# Reading a Nanobody Interface on a Bacterial DUF2442 Domain, Step by Step

How does a binder hold a surface that is neither properly greasy nor properly charged? The target here, a DUF2442 domain-containing protein from Bacteria, poses that problem. Its site is built largely from strands, where small hydrophobic side chains sit among charged and polar ones, with glycines that offer little but backbone. A binder needs nonpolar groups to cover the valines and polar groups to satisfy their neighbors. No laboratory test stands behind what follows: the structures and the effects on binding are all computed by a model.

Target sequence: MLKVKKVQPNRNLTLNVELSDGRVGAFDMKPFVNKGVFVVLHDYDNFKKVRPFLSGVVWDNGADLSADTISCGLLSPNFKHSQDRVTKF

Starting nanobody sequence: QVQLQESGGGLVQAGGSLRLSCAASGRTISTYFMGWFRQAPGKEREFVAAVWPNGGTTYYADSVKGRFTISRDNAKNTVFLQMNSLKPEDTAVYYCAGGLAVNLARPGEGYDYWGKGTQVTVSS

Numbering runs sequentially along each chain and follows no antibody scheme.

In the starting model, binder W52 in CDR2 lies across target K6, V7, Q8, N16, V17 and V24. Nearby, P53 touches N16, N54 hydrogen-bonds to Q8, and Y59 both contacts and hydrogen-bonds to E18. F33 in CDR1 rests on N16, V24 and G25. From CDR3, V102 and L104 form backbone-to-backbone hydrogen bonds with V24 and G22 respectively; V102 also covers V24, while L104 reaches E18, G22 and V24. Each step below changes the parent sequence, meaning the best design so far.

## 1. W to T at position 52

This mutation replaces the large CDR2 aromatic with a small, polar side chain. It is predicted to be strongly deleterious, so the parent sequence stays as it was. W52 spans six target residues, from K6 to V24. With T52 the model settles on no reliable pose, so the new contacts cannot be read. A likely reason is size: threonine has far too little surface to replace the indole.

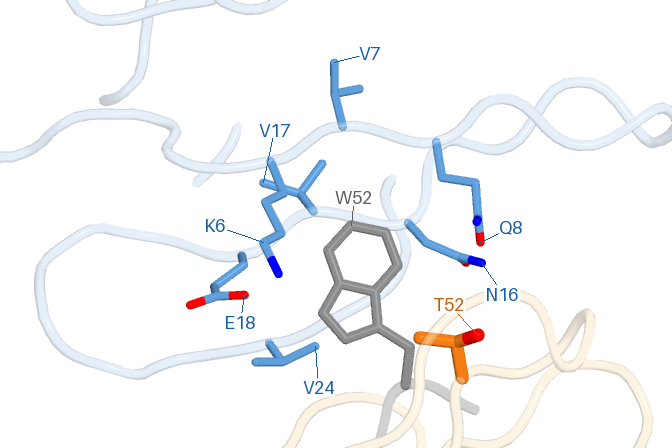
W52T, with the old side chain in gray, the new one in orange and target residues including K6, Q8, N16 and V24 in blue. Dashes in these pictures mark polar contacts in a single prediction; some don't hold up in repeat predictions, and the text doesn't count them.

## 2. W to Y at position 52

The same tryptophan now becomes tyrosine, which keeps an aromatic ring and adds a hydroxyl. Predicted affinity again falls sharply, and W52 is retained. The original side chain covers both the valines and the polar residues around them; the mutant, once more, has no dependable modelled pose to compare. Tyrosine's ring is smaller than tryptophan's, which may leave part of this broad patch uncovered.

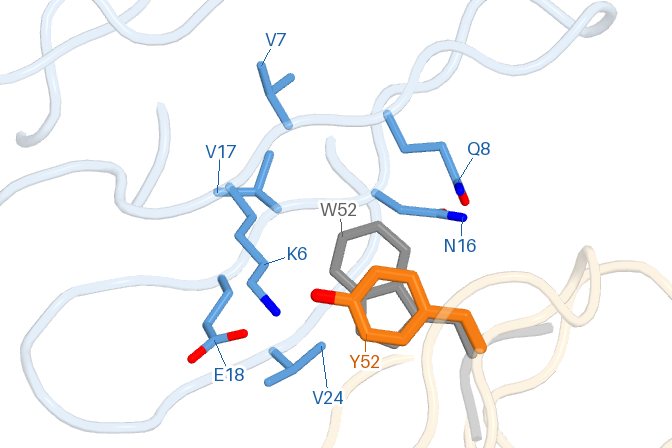
W52Y, shown with target residues including K6, V7, N16 and V24.

## 3. T to I at position 57

Here a small polar residue in CDR2 becomes a branched, fully hydrophobic one. The change is predicted to be beneficial, and I57 joins the parent sequence. T57 only grazes target K6, whereas I57 makes firm contact with it. Lysine is charged at its tip but carries a long aliphatic chain, so isoleucine probably gains by lying against that nonpolar portion.

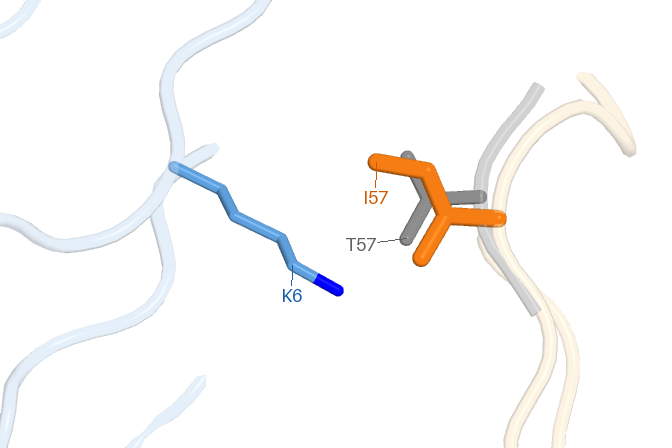
T57I, shown with target residue K6.

## 4. A to V at position 101

This CDR3 mutation adds a little hydrophobic bulk. It is predicted to be neutral, and A101 is kept. The alanine lightly touches target V24 and G25; the valine makes fuller contact with G25 and extends to L74 and L75. Those extra nonpolar contacts look favorable, yet the prediction does not reward them, and the contacts alone do not say why.

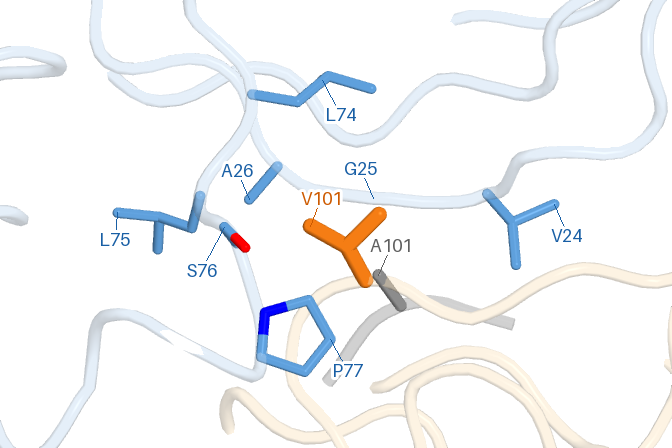
A101V, shown with target residues including V24, G25, L74 and L75.

## 5. F to W at position 33, with N to E at position 103

Two mutations arrive together: a larger aromatic in CDR1 and an acidic residue in CDR3. The pair is expected to hurt binding badly, and neither is carried forward. F33 rests on target N16, V24 and G25, while N103 lightly touches D21, G22 and R23. The model gives no trustworthy pose for the double mutant. Extra bulk at 33 or negative charge near D21 could each be harmful, but this step cannot separate them.

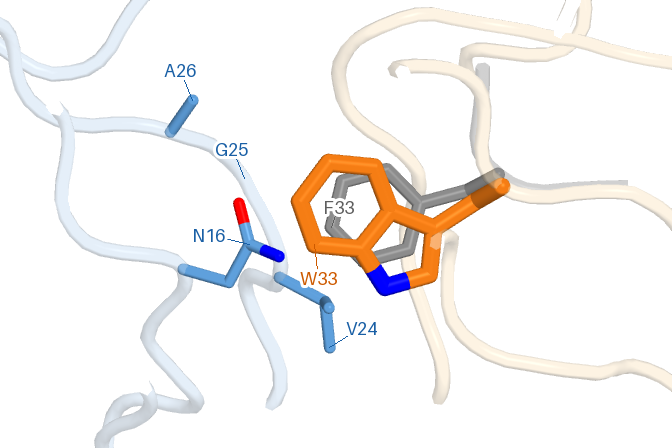
F33W, shown with target residues N16, V24, G25 and A26.

## 6. V to L at position 102

In CDR3, valine gives way to leucine, a slightly longer hydrophobic residue. Predicted affinity rises, and L102 enters the parent sequence alongside I57. The listed contacts are the same before and after: a backbone-to-backbone hydrogen bond with target V24, plus side-chain contact with that valine. The gain may come from leucine's additional nonpolar surface against V24, though the contact list does not show it directly.

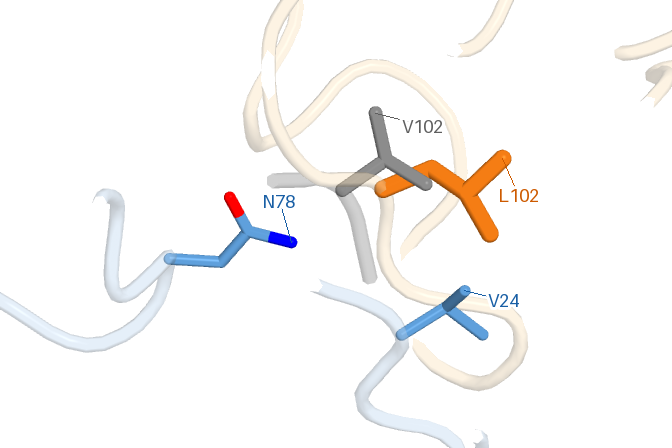
V102L, with the old binder laid onto the new pose, shown with target residues V24 and N78.

## 7. F to M at position 33

The CDR1 phenylalanine becomes methionine, still hydrophobic but flexible and no longer aromatic. This is predicted to be strongly deleterious, and F33 remains. Phenylalanine touches target N16, V24 and G25; methionine keeps only V24. The whole modelled pose shifts as well, and W52 picks up contact with V7 without rescuing the design. Hydrophobicity alone seems insufficient here, perhaps because a flexible chain is a poor stand-in for a rigid ring.

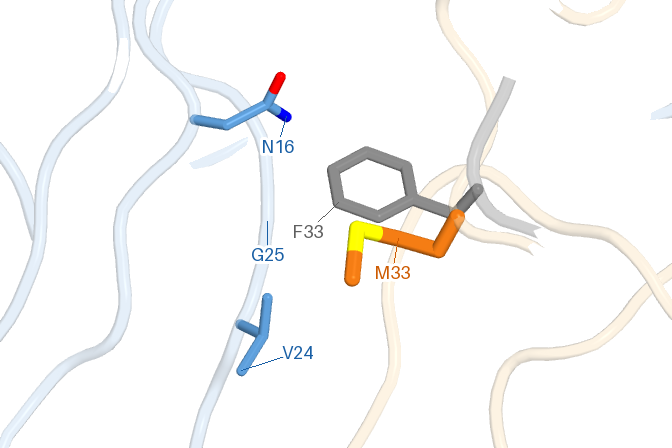
F33M, shown with target residues N16, V24 and G25.

## 8. L to I at position 100, with D to E at position 112

Both mutations are in CDR3, and both are conservative: one hydrophobic residue for another, and one acid for a longer one. Together they are predicted to be beneficial, and both are carried forward. L100 only skims target G25 and A26, while I100 sits against S76 and P77. D112 has no lasting contact with the target; E112 reaches P77. Elsewhere, I57 adds contact with Q8. The new contacts around P77 plausibly help, but the step does not reveal how much each mutation contributes.

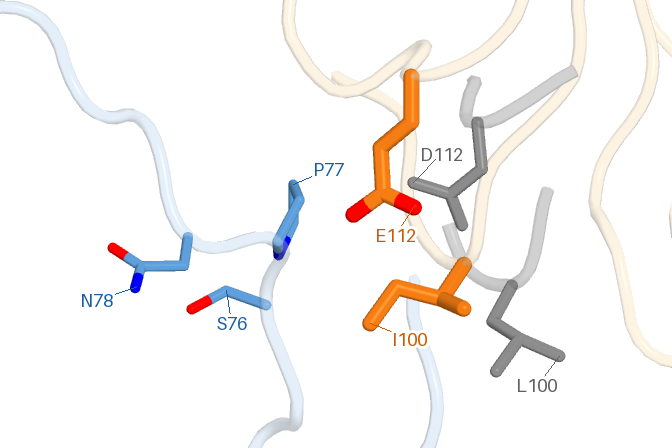
L100I and D112E, shown with target residues S76, P77 and N78.

## 9. L to V at position 102

This mutation puts the starting residue back at position 102, now within the updated parent sequence. It is expected to hurt, and L102 stays. Both versions keep the backbone-to-backbone hydrogen bond and the side-chain contact with target V24, so the contact list again fails to account for the difference. The result does agree with step 6: leucine is favored over valine in both backgrounds, which fits a preference for more nonpolar surface.

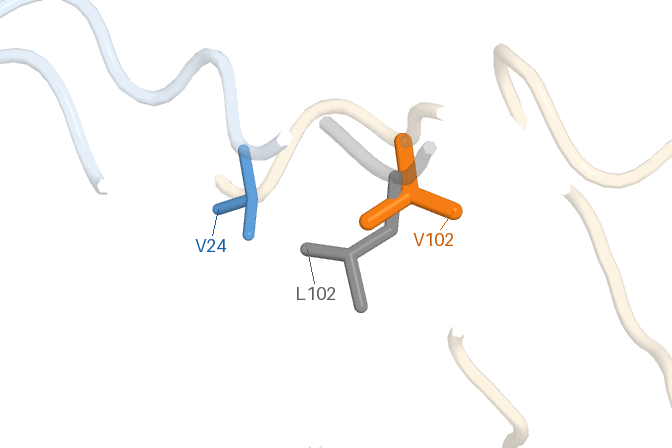
L102V, shown with target residue V24.

## 10. I to F at position 100

A bulky aromatic replaces the branched isoleucine in CDR3. Predicted affinity falls, and I100 is retained. The isoleucine rests on target S76 and P77; the phenylalanine leaves them and contacts H81 instead. One aromatic near another can be favorable, but here it does not make up for what is lost. The larger ring may simply be too big for the place that isoleucine occupies.

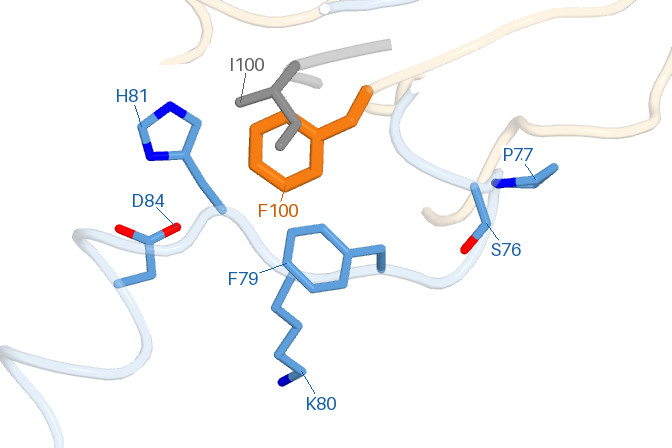
I100F, shown with target residues including S76, P77 and H81.

## 11. N to I at position 103

Here a polar amide in CDR3 becomes a purely hydrophobic side chain. The prediction is strongly deleterious, and the parent sequence keeps N103. Asparagine touches target G22 and R23 only lightly, and isoleucine retains just the light touch on G22. So small a change in contacts does not explain so large a drop. One possibility is that a greasy side chain is poorly suited to a neighborhood containing charged R23.

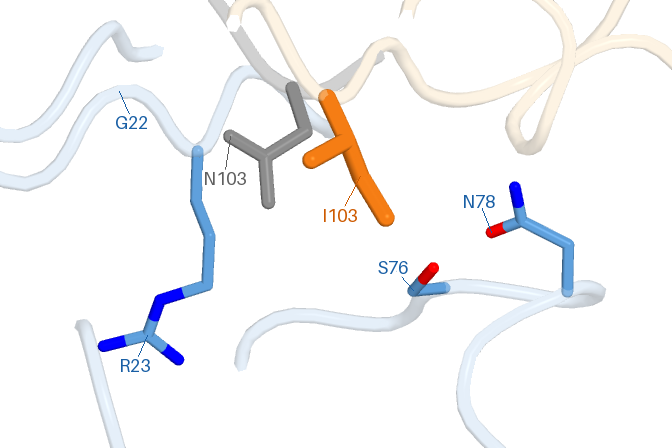
N103I, shown with target residues G22, R23, S76 and N78.

## 12. L to V at position 102, with N to D at position 103

Two neighboring CDR3 mutations are combined: the shorter hydrophobic residue at 102 and an acid in place of the amide at 103. The pair is predicted to be strongly deleterious, and neither is kept. V102 retains its backbone-to-backbone hydrogen bond with target V24 but loses side-chain contact. D103 lightly touches D21, G22 and R23, and I100 no longer rests on S76. Since L102V alone costs less in step 9, the acid probably adds harm, perhaps through repulsion from D21, although the two could also act jointly.

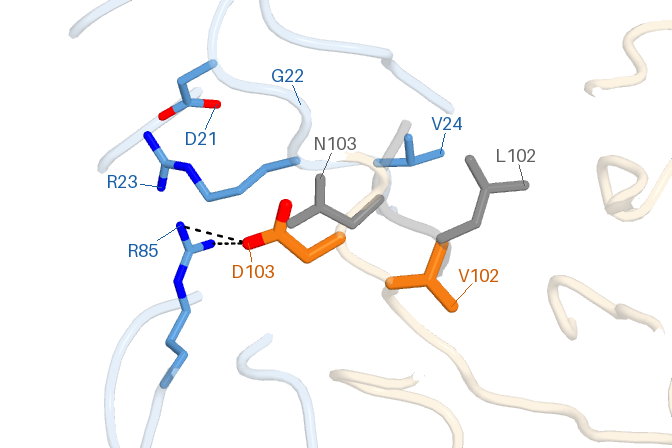
L102V and N103D, shown with target residues including D21, G22, R23 and V24.

## 13. N to K at position 54

In CDR2, a short neutral amide becomes a long, positively charged side chain. The mutation is predicted to be neutral, so N54 stays. Asparagine hydrogen-bonds to target Q8. Lysine gives up that bond, lies against Q8 and uses its side chain to hydrogen-bond to the backbone of P9. One polar interaction appears to be traded for another, which would fit the absence of any clear change.

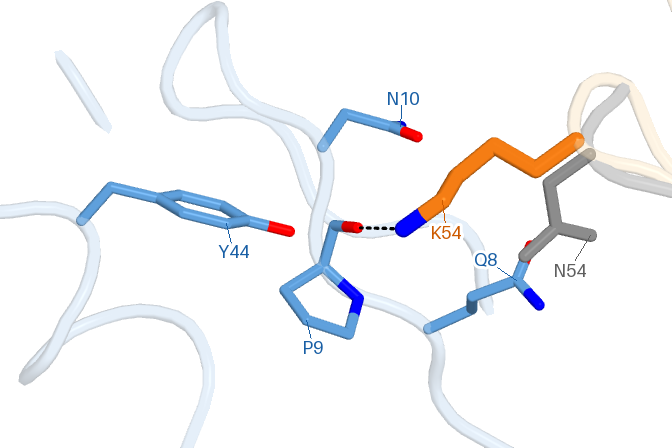
N54K, shown with target residues Q8, P9, N10 and Y44.

## 14. A to T at position 101, with A to L at position 105

Two CDR3 alanines grow larger, one into a polar residue and the other into a hydrophobic one. Little change in affinity is predicted, and both alanines remain. A101 skims target V24, G25, L75 and P77, while T101 makes firmer contact with G25 alone. A105 lightly touches D21 and G22; L105 retains only a faint contact with D21. Neither substitution builds much new interface, though opposing effects could be hidden within the pair.

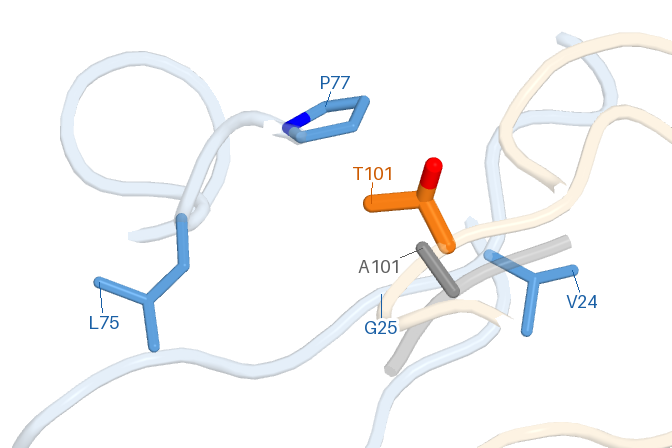
A101T, shown with target residues V24, G25, L75 and P77.

## 15. Y to G at position 59

This CDR2 mutation removes an entire aromatic side chain. It is expected to hurt severely, and Y59 is kept. Tyrosine both contacts and hydrogen-bonds to target E18; glycine has no side chain to do either and only brushes K6. The modelled pose moves, and other contacts go with it: W52 to V24, I57 to K6, and L104 to E18. Losing a polar aromatic partner for E18 is the likeliest cause.

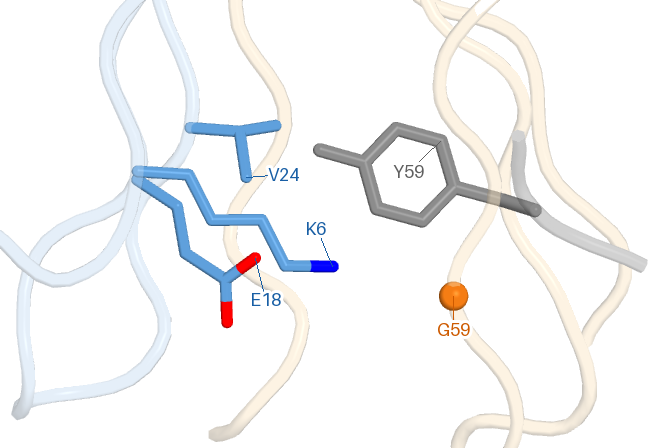
Y59G, shown with target residues K6, E18 and V24.

## 16. W to F at position 52

Tryptophan in CDR2 becomes phenylalanine, which is aromatic and hydrophobic but smaller. Predicted affinity drops steeply, and W52 remains. The tryptophan contacts target K6, Q8, N16, V17, E18 and V24; the phenylalanine holds only Q8, N16 and V24. N54 gains contact with Q8, and the backbone of G55 forms a hydrogen bond to Q8, but these do not compensate. As with tyrosine and threonine, the replacement probably offers too little surface.

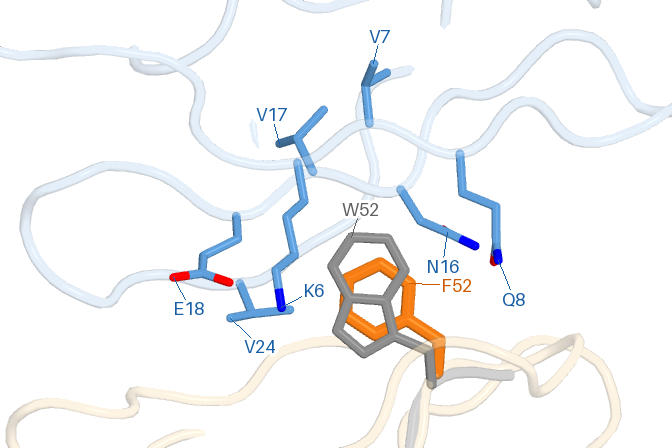
W52F, shown with target residues including K6, Q8, N16, V17, E18 and V24.

## The resulting design

The best design is the parent sequence left by step 8. It carries T57I, V102L, L100I and D112E, and its predicted affinity is far above that of the starting nanobody. The model holds this interface with moderate confidence.

Final nanobody sequence: QVQLQESGGGLVQAGGSLRLSCAASGRTISTYFMGWFRQAPGKEREFVAAVWPNGGITYYADSVKGRFTISRDNAKNTVFLQMNSLKPEDTAVYYCAGGIALNLARPGEGYEYWGKGTQVTVSS

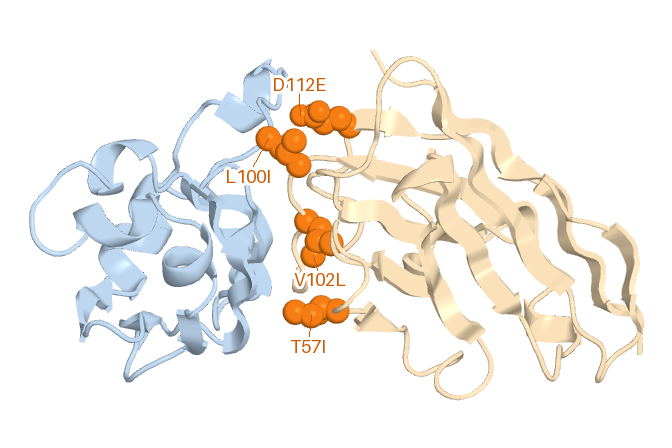
The whole final complex, with the target in pale blue, the binder in pale orange and the side chains that differ from the start as orange spheres.

## What this target wants from a binder

The predictions favor a broad aromatic anchor in CDR2. W52 covers the mixed patch from K6 to V24, and threonine, tyrosine and phenylalanine all fall far short there. Y59 supplies a polar aromatic partner for E18; removing its side chain is costly, though no other aromatic was tried. Beside them, a hydrophobic residue at 57 is favored against K6.

In CDR1, phenylalanine is preferred at 33. Methionine is clearly disfavored, while the evidence against tryptophan is clouded by the mutation made with it.

In CDR3, leucine at 102 is favored over valine against V24. Isoleucine at 100 suits S76 and P77 better than phenylalanine, but its advantage over leucine was seen only together with D112E, so the credit remains shared. Near D21 and R23, the predictions favor keeping N103: isoleucine alone is harmful, and both acids appear only in harmful pairs. L104 contacts E18, G22 and V24 but was never varied, so its importance is inferred from the model alone.

Some positions look tolerant. N54 can become lysine with little predicted effect, and enlarging A101 brings no clear gain. The broader lesson is to match size and polarity to each neighbor, and not to assume that more contacts mean tighter predicted binding.